# Reading the interface between a minibinder and a rhodanese domain

Let's begin with an arginine. It sits near the start of a helix in our target, a rhodanese domain-containing protein from Flavobacteriales, and offers a partner both a positive charge and a long flank to lean on. Facing it is a helical minibinder of 73 residues. The structures and binding effects you will meet may be believable, but all are computed and none is measured.

Here is the target: MKTICPKECKLKMQDNPSLKVVDIREAFEYEFCNLGNVHIPMQDFLDNVDSLDKTKTYVLMCKSGNRASALANLLICEKGLNNILVMEGGIMGWKEKNDPSLNIE

And here is the starting binder: MTPRERARRALRGLLREAAYLDTGRPDYPPLIDEEETEEEMRRALAVFPPEFREQLAAQYRELRAEVRRRRRQ

The two are predicted to dock like this:
Amino acid sequence: MKTICPKECKLKMQDNPSLKVVDIREAFEYEFCNLGNVHIPMQDFLDNVDSLDKTKTYVLMCKSGNRASALANLLICEKGLNNILVMEGGIMGWKEKNDPSLNIE
Amino acid sequence: MTPRERARRALRGLLREAAYLDTGRPDYPPLIDEEETEEEMRRALAVFPPEFREQLAAQYRELRAEVRRRRRQ
């Protein structure tokens, strides 16, 4: 399973339209605070993995990185995917590196 | 149960532990005791390449330790 730090992710998003950040958190977490990126709760992402665009790179983001890491490893195990990255530290890491004003709670 | 199904079950358990740590939602029941859970994870790890086995085992232990710490509070 491969990772990307939030600073690198922010820069690559500016220049790489094939890089998609996906917020895999629950709806109540997303509604409270989000980055405006695609929201697909973890179970829905897993259930629809066969529909993923193989030309895209998906950066999974959760709160801390732990859910995203577990999901990425499951996807590697079940589907052999090589187009999945995990955002280091999740949205908490994004707050720390990119936007300290974010209120995640 | 096939090795792949066992791995999926164990990783779903890990997802539940991680979700509990992130959300504080008590809807996720505690996994089985540490020894039973470690054994289930060990069996599931047999389907992964060796470098992932060590990573996953370490991640699982860290999450379990943190969940147990929070439940004592």
């Amino acid at each position: 399973m491969k990772t990307i730090c939030p600073k690198e992710c922010k820069l690559k998003m500016q220049d790489n339209p094939s890089l998609k950040v996906v917020d895999i958190r629950e709806a109540f977490e997303y509604e409270f605070c989000n980055l405006g990126n695609v929201h697909i709760p973890m179970q829905d992402f897993l259930d629809n993995v066969d529909s993923l665009d193989k030309t895209k790179t998906y950066v999974l983001m959760c709160k801390s990185g732990n859910r995203a890491s577990a999901l990425a490893n499951l996807l590697i195990c079940e589907k052999g995917l090589n187009n999945i990255l995990v955002m280091e530290g999740g949205i908490m890491g994004w707050k720390e590196k990119n936007d300290p004003s974010l209120n995640i709670e | 149960m096939t090795p792949r199904e066992r791995a999926r079950r164990a990783l779903r358990g890990l997802l539940r532990e991680a979700a509990y740590l992130d959300t504080g939602r008590p809807d996720y029941p505690p996994l089985i005791d540490e020894e039973e859970t470690e054994e289930e994870m060990r069996r599931a790890l047999a389907v992964f390449p060796p470098e992932f086995r060590e990573q996953l085992a370490a991640q699982y232990r860290e999450l379990r330790a943190e969940v147990r710490r929070r439940r004592r509070q």

Our arginine is target R67, and it forms a salt bridge with D22 in the binder's first helix. That helix also covers target M42, A70, L71 and L74 and reaches the acidic E78, while the fourth helix lies against target N66 and N73. Every substitution is in the binder, and each design is made from the best design so far and compared with it.

## Along the first and fourth helices

We start with R4→E, L15→M, Q59→N and E62→A. In the first helix, R4 hydrogen-bonds to the backbone of target E78, and L15 rests on target M42, A70 and L71. In the fourth, Q59 grazes the target and E62 makes no lasting contact. Probably, this set leaves the binder binding less tightly, as modelled. No reliable pose emerges, so we cannot single out a cause.

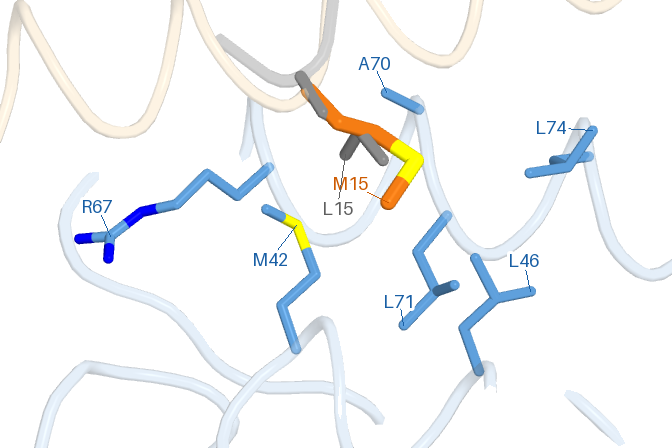
L15→M beside target M42, A70 and L71, with the old side chain gray, the new one orange and target residues blue. These views use one predicted model apiece and draw its polar contacts as dashes; the text follows the consensus of the predictions, so the two can differ.

Next come R8→Y and L15→I. Binder R8 forms a salt bridge with target E78, and L15 occupies the hydrophobic patch we just met. Swapping in this pair is predicted to give a weaker binder. Its placement is uncertain, though isoleucine, branched close to the backbone, may fit the helix or the patch poorly.

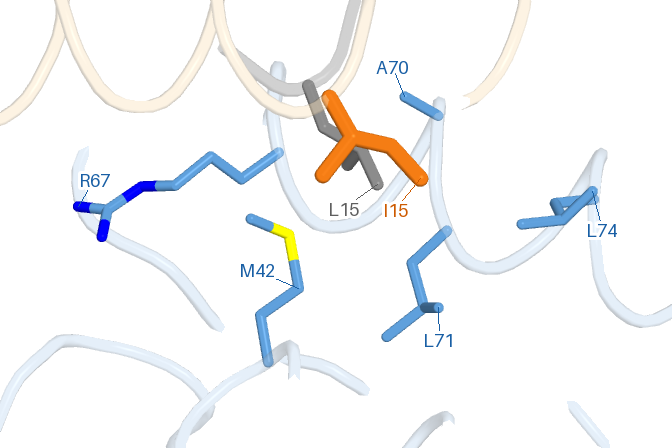
L15→I among target M42, A70, L71 and L74.

Now take R12→K, A18→S, A19→L and T23→A, all in the first helix. R12 brushes target Q43 and L46, both alanines lie against target R67, and T23 meets target F28. With these, the binder likely ranks below the best design so far. The model settles on no clear arrangement; perhaps the close approach to R67 suits small, nonpolar side chains.

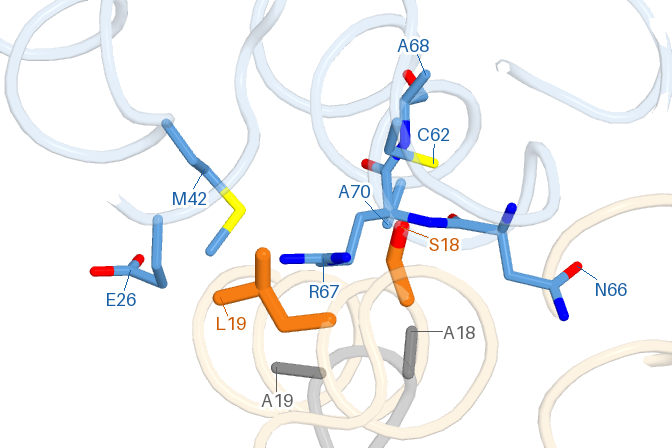
A19→L and A18→S, laid onto the earlier design's pose, near target M42, N66 and R67.

Consider A18→L with L63→Y. Binder A18 touches target N66 and R67, and L63 reaches the same N66 from the fourth helix. Relative to the best design so far, the pair makes a poorer predicted binder. We have no trustworthy pose, but enlarging both side chains beside one asparagine could crowd it.

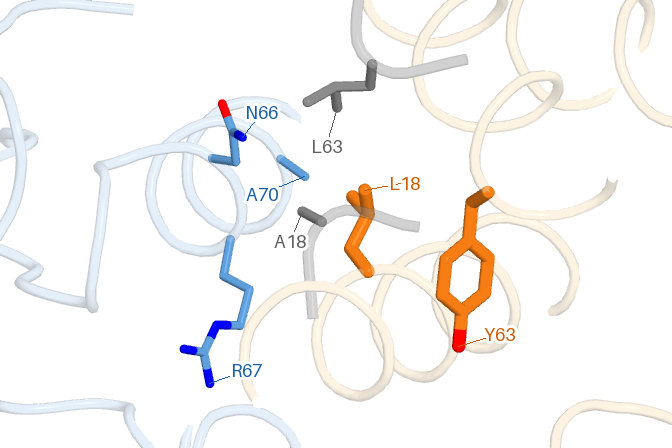
A18→L and L63→Y around target N66, R67 and A70.

What about R8→G alone, which removes the side chain paired with target E78? The modelled association seems to hold, and the substitution is not kept. Glycine hardly reaches the target, but binder R12 now bridges to E78 and leans on target L74. A neighbouring arginine can apparently take over the job.

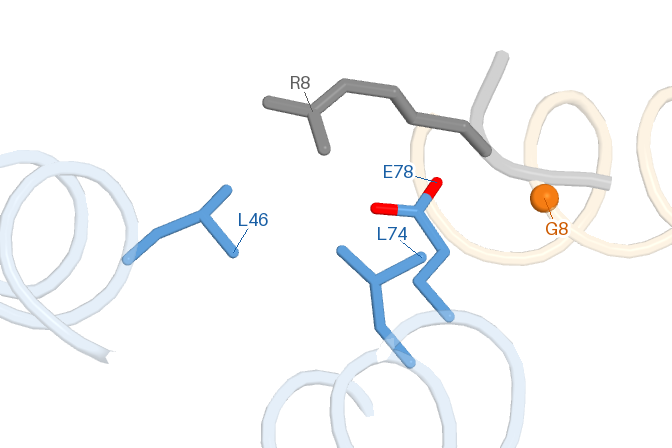
R8→G near target L46, L74 and E78.

Here we pair R4→E with Q59→D. R4 bonds to the backbone of target E78, while Q59 skims target N66, S69, A70 and N73. The computed verdict is reduced binding. The pose is unresolved, but both substitutions add negative charge, and at position 4 that could repel E78.

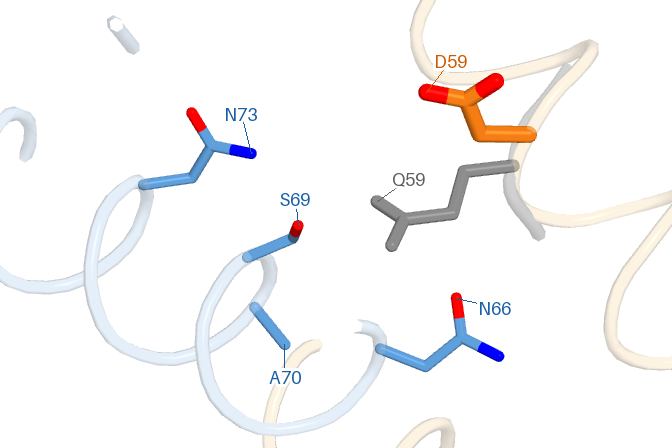
Q59→D, laid onto the earlier design's pose, facing target N66, S69, A70 and N73.

We turn to L15→M with L56→I. L15 sits on target M42, A70 and L71, and L56, in the fourth helix, on target N73. The prediction is that these probably leave the binder binding more tightly, and both are carried forward. I56 keeps its contact, M15 extends across the patch to target L74, and binder L11 and R12 gain packing. Flexible methionine may follow this surface better, though neither substitution is tested alone.

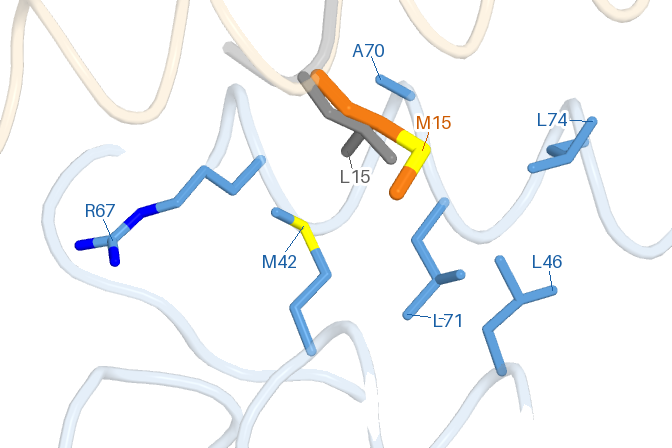
L15→M against target M42, A70, L71 and L74.

## The rim and centre of the interface

Our next design has L45→V, at a third-helix position with no stable target contact, and Q55→E, where the fourth helix just reaches target M1. Swapping these in is expected to leave a weaker binder. E55 settles against M1 and bonds to its backbone, binder R4 moves its backbone bond from target C77 to E78, and binder R12 loses target L74. These mixed changes do not clearly explain the result.

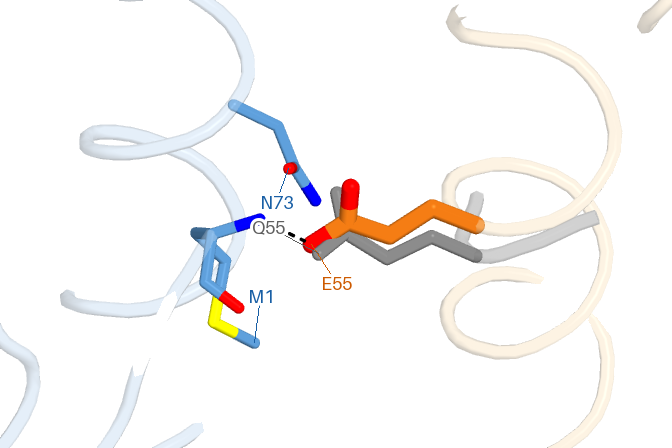
Q55→E near target M1 and N73, with the old binder laid onto the new pose.

Now try L14→Q and V47→Y. L14 by now only grazes target A70, and V47, in the third helix, has no steady partner on the target. With this pair, the binder likely ranks above the best design so far, and we keep both. Q14 remains marginal, but Y47 lies against target C77 and hydrogen-bonds to its backbone, while binder R4 shifts to target E78 and gains a salt bridge. Tyrosine's reach and hydroxyl offer a plausible, unisolated explanation.

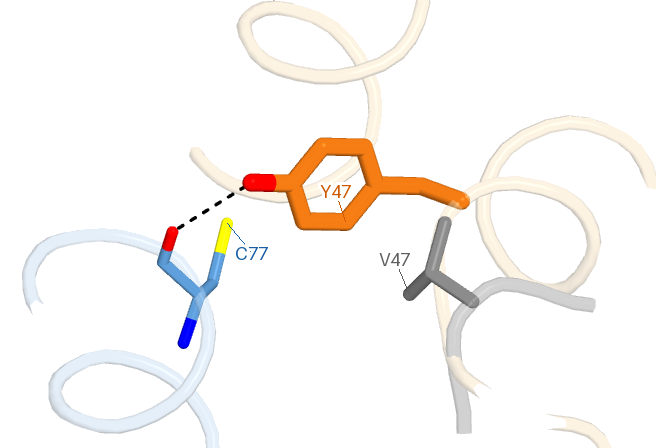
V47→Y beside target C77.

Then come F48→L and L63→M. F48, in a binder loop, covers target C77, and L63 meets target N66. Relative to the best design so far, these make a poorer binder in the prediction. L48 falls out of contact, M63 scarcely reaches N66, and binder Y47 loses its hold on C77. Binder L11 picks up C77, but perhaps that cannot offset loosening in both places.

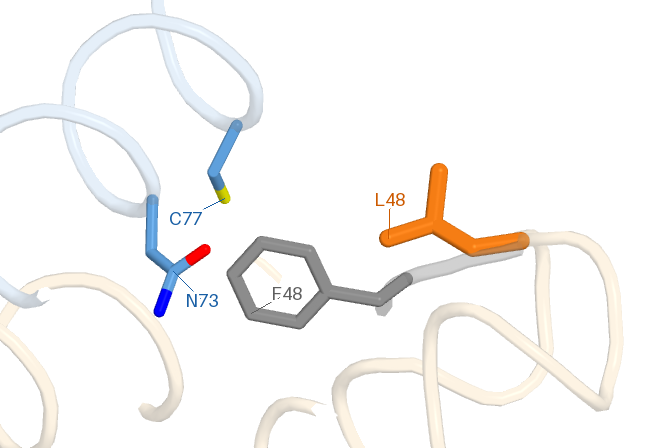
F48→L near target N73 and C77.

Let's combine A18→Y, D22→L, F48→Y and F52→V. A18 lies on target N66 and R67; D22 bridges to that arginine and hydrogen-bonds to target K63 and S64. F48 covers target C77, and F52 brushes target M1 and I76. The modelled association seems to deteriorate sharply, with no dependable pose. Leucine cannot replace aspartate's side-chain bonds, and tyrosine may be too large at position 18, but we cannot apportion the damage.

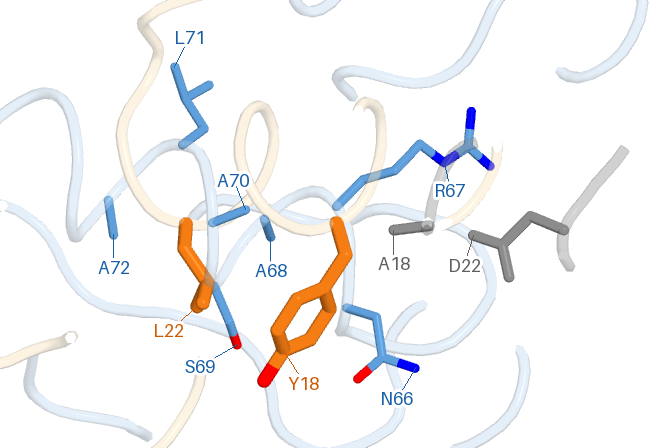
A18→Y and D22→L, laid onto the earlier design's pose, by target N66, R67 and A70.

Take F52→M by itself, replacing the fourth-helix ring that skims target M1 and I76. The computed verdict is improved binding, and the methionine stays. It nestles against target N73 and I76, suggesting that a flexible chain reaches a surface the rigid ring fits less well.

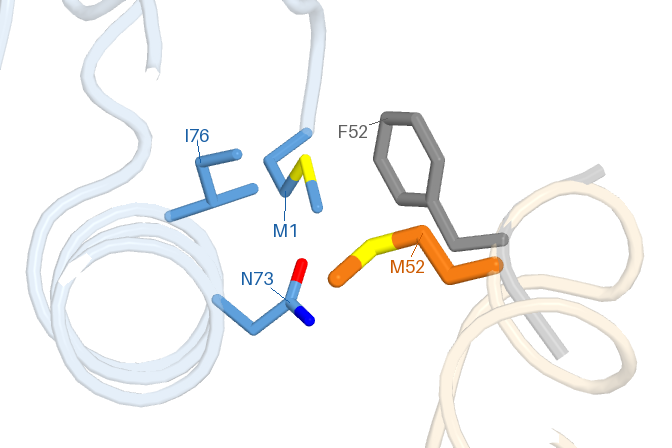
F52→M with target M1, N73 and I76.

Next we have R8→K, A19→E, R25→V and Q55→W. R8 engages target L74 and E78, A19 touches target R67, loop residue R25 lies on target F28, and Q55 now bonds to the backbone of target M1. Probably, these leave the binder binding far less tightly, as computed. No convincing pose is found, so contacts cannot tell us why, though crowding at position 19 is again a candidate.

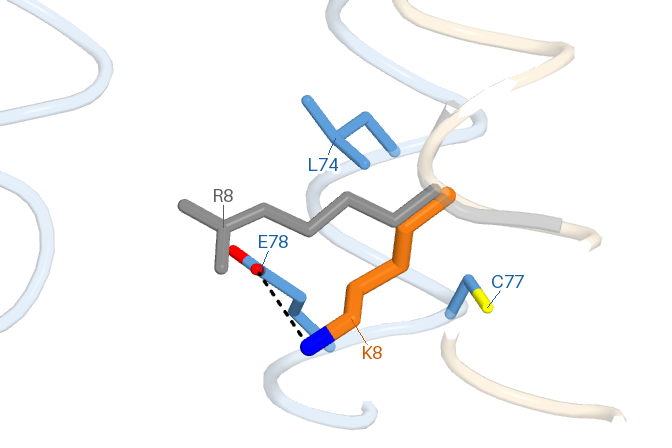
R8→K near target L74, C77 and E78.

## Around target L74, C77 and E78

Consider L11→Y, where the first helix rests on target N73 and L74. Swapping in tyrosine is predicted to leave a much weaker binder. The ring contacts target A70, L71 and L74, while binder M15 loses A70 and L71, and binder R4 loses its bond to the backbone of target E78. Despite some new packing elsewhere, the larger residue appears to push its own neighbour off the patch.

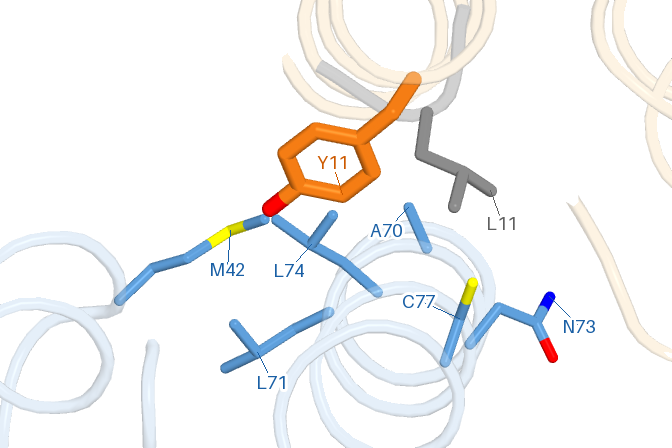
L11→Y among target A70, L71, N73 and L74.

Now we make R8→G, P29→L, L45→V and Q59→K. R8 contacts target L74 and E78, P29 and L45 have no persistent target contact, and Q59 bonds to the backbone of target N66. With these, the binder likely ranks above the best design so far, and all four go forward. K59 both lies along N66 and hydrogen-bonds to it, binder R12 again takes over E78, and binder Q14 settles on target A70. Lysine's reach may help, but L29 and V45, still out of contact, could act through the fold.

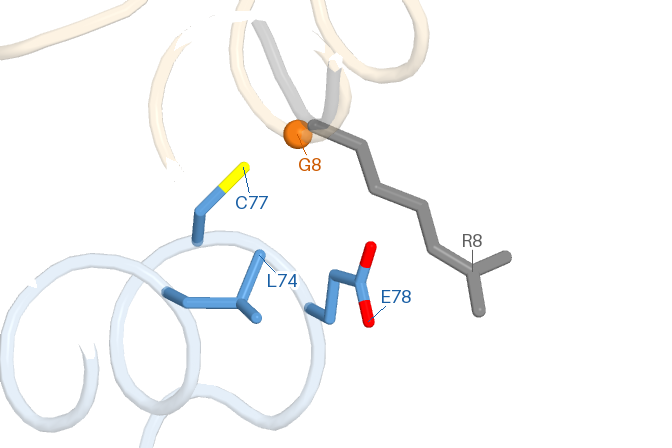
R8→G beside target L74, C77 and E78.

What about F48→L alone, at the loop position covering target C77? The predicted association seems to hold, and we stay with phenylalanine. Leucine loses the contact and binder Y47 no longer lies against C77, but binder M52 and Q55 engage target N73, which may compensate. The earlier setback may therefore have involved L63→M, although the surrounding sequence has changed.

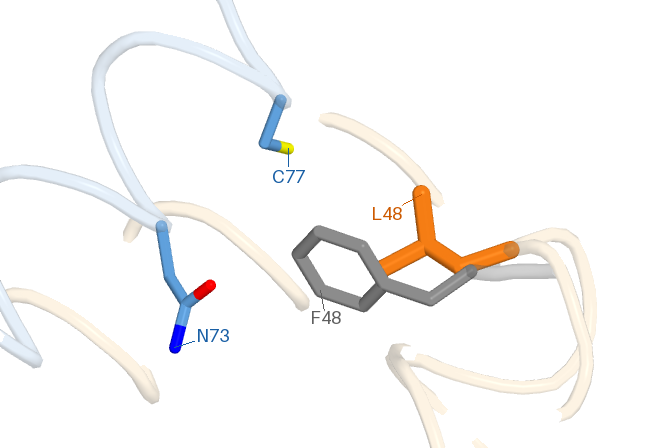
F48→L facing target N73 and C77.

Here are R4→E and L63→M together. R4 now rests on target C77, and L63 on target N66. The computed verdict is greatly reduced binding. M63 keeps its contact, while E4 only grazes target C77 and E78. Repulsion between the glutamates would fit every design carrying R4→E, though that substitution never appears alone.

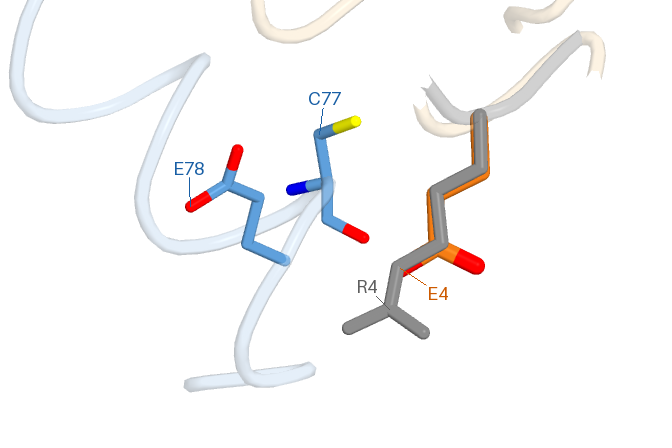
R4→E near target C77 and E78.

## The whole interface

The best design overall carries R8→G, L14→Q, L15→M, P29→L, L45→V, V47→Y, F52→M, L56→I and Q59→K. It is predicted to bind far better than the start, and its interface is modelled with confidence.

Here is its sequence: MTPRERAGRALRGQMREAAYLDTGRPDYLPLIDEEETEEEMRRAVAYFPPEMREQIAAKYRELRAEVRRRRRQ

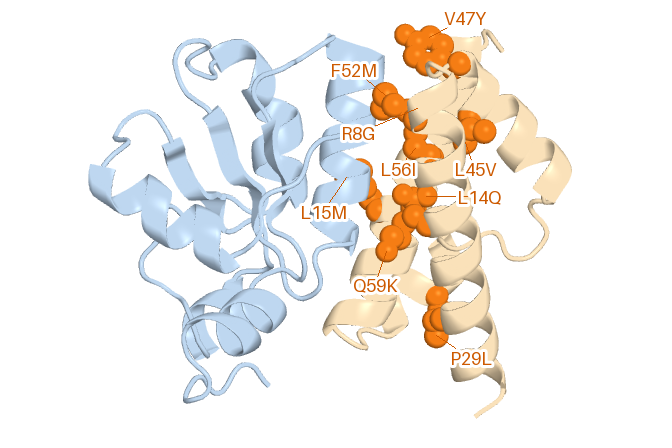
The whole final complex, with the target pale blue, the binder pale orange and side chains that differ from the start as orange spheres.

So what does this target want? In the binder's first helix, the predictions favor leucine at 11 and methionine at 15 over the hydrophobic patch. Around target R67 they favor keeping the alanines at 18 and 19 and the aspartate at 22, though these change only in groups. Near target E78 they favor arginine at 4, with a salt bridge from arginine at either 8 or 12.

At the rim, the clearest preference is for methionine at binder position 52, against target I76. Tyrosine at 47, reaching target C77, and lysine at 59 and leucine at 63, beside target N66, belong to the favored combinations, while position 48 tolerates leucine in the best design. The predictions argue against tyrosine at 11 and, less directly, against glutamate at 4, bulk at 18 or 19, and giving up the aspartate that pairs with the arginine where we began.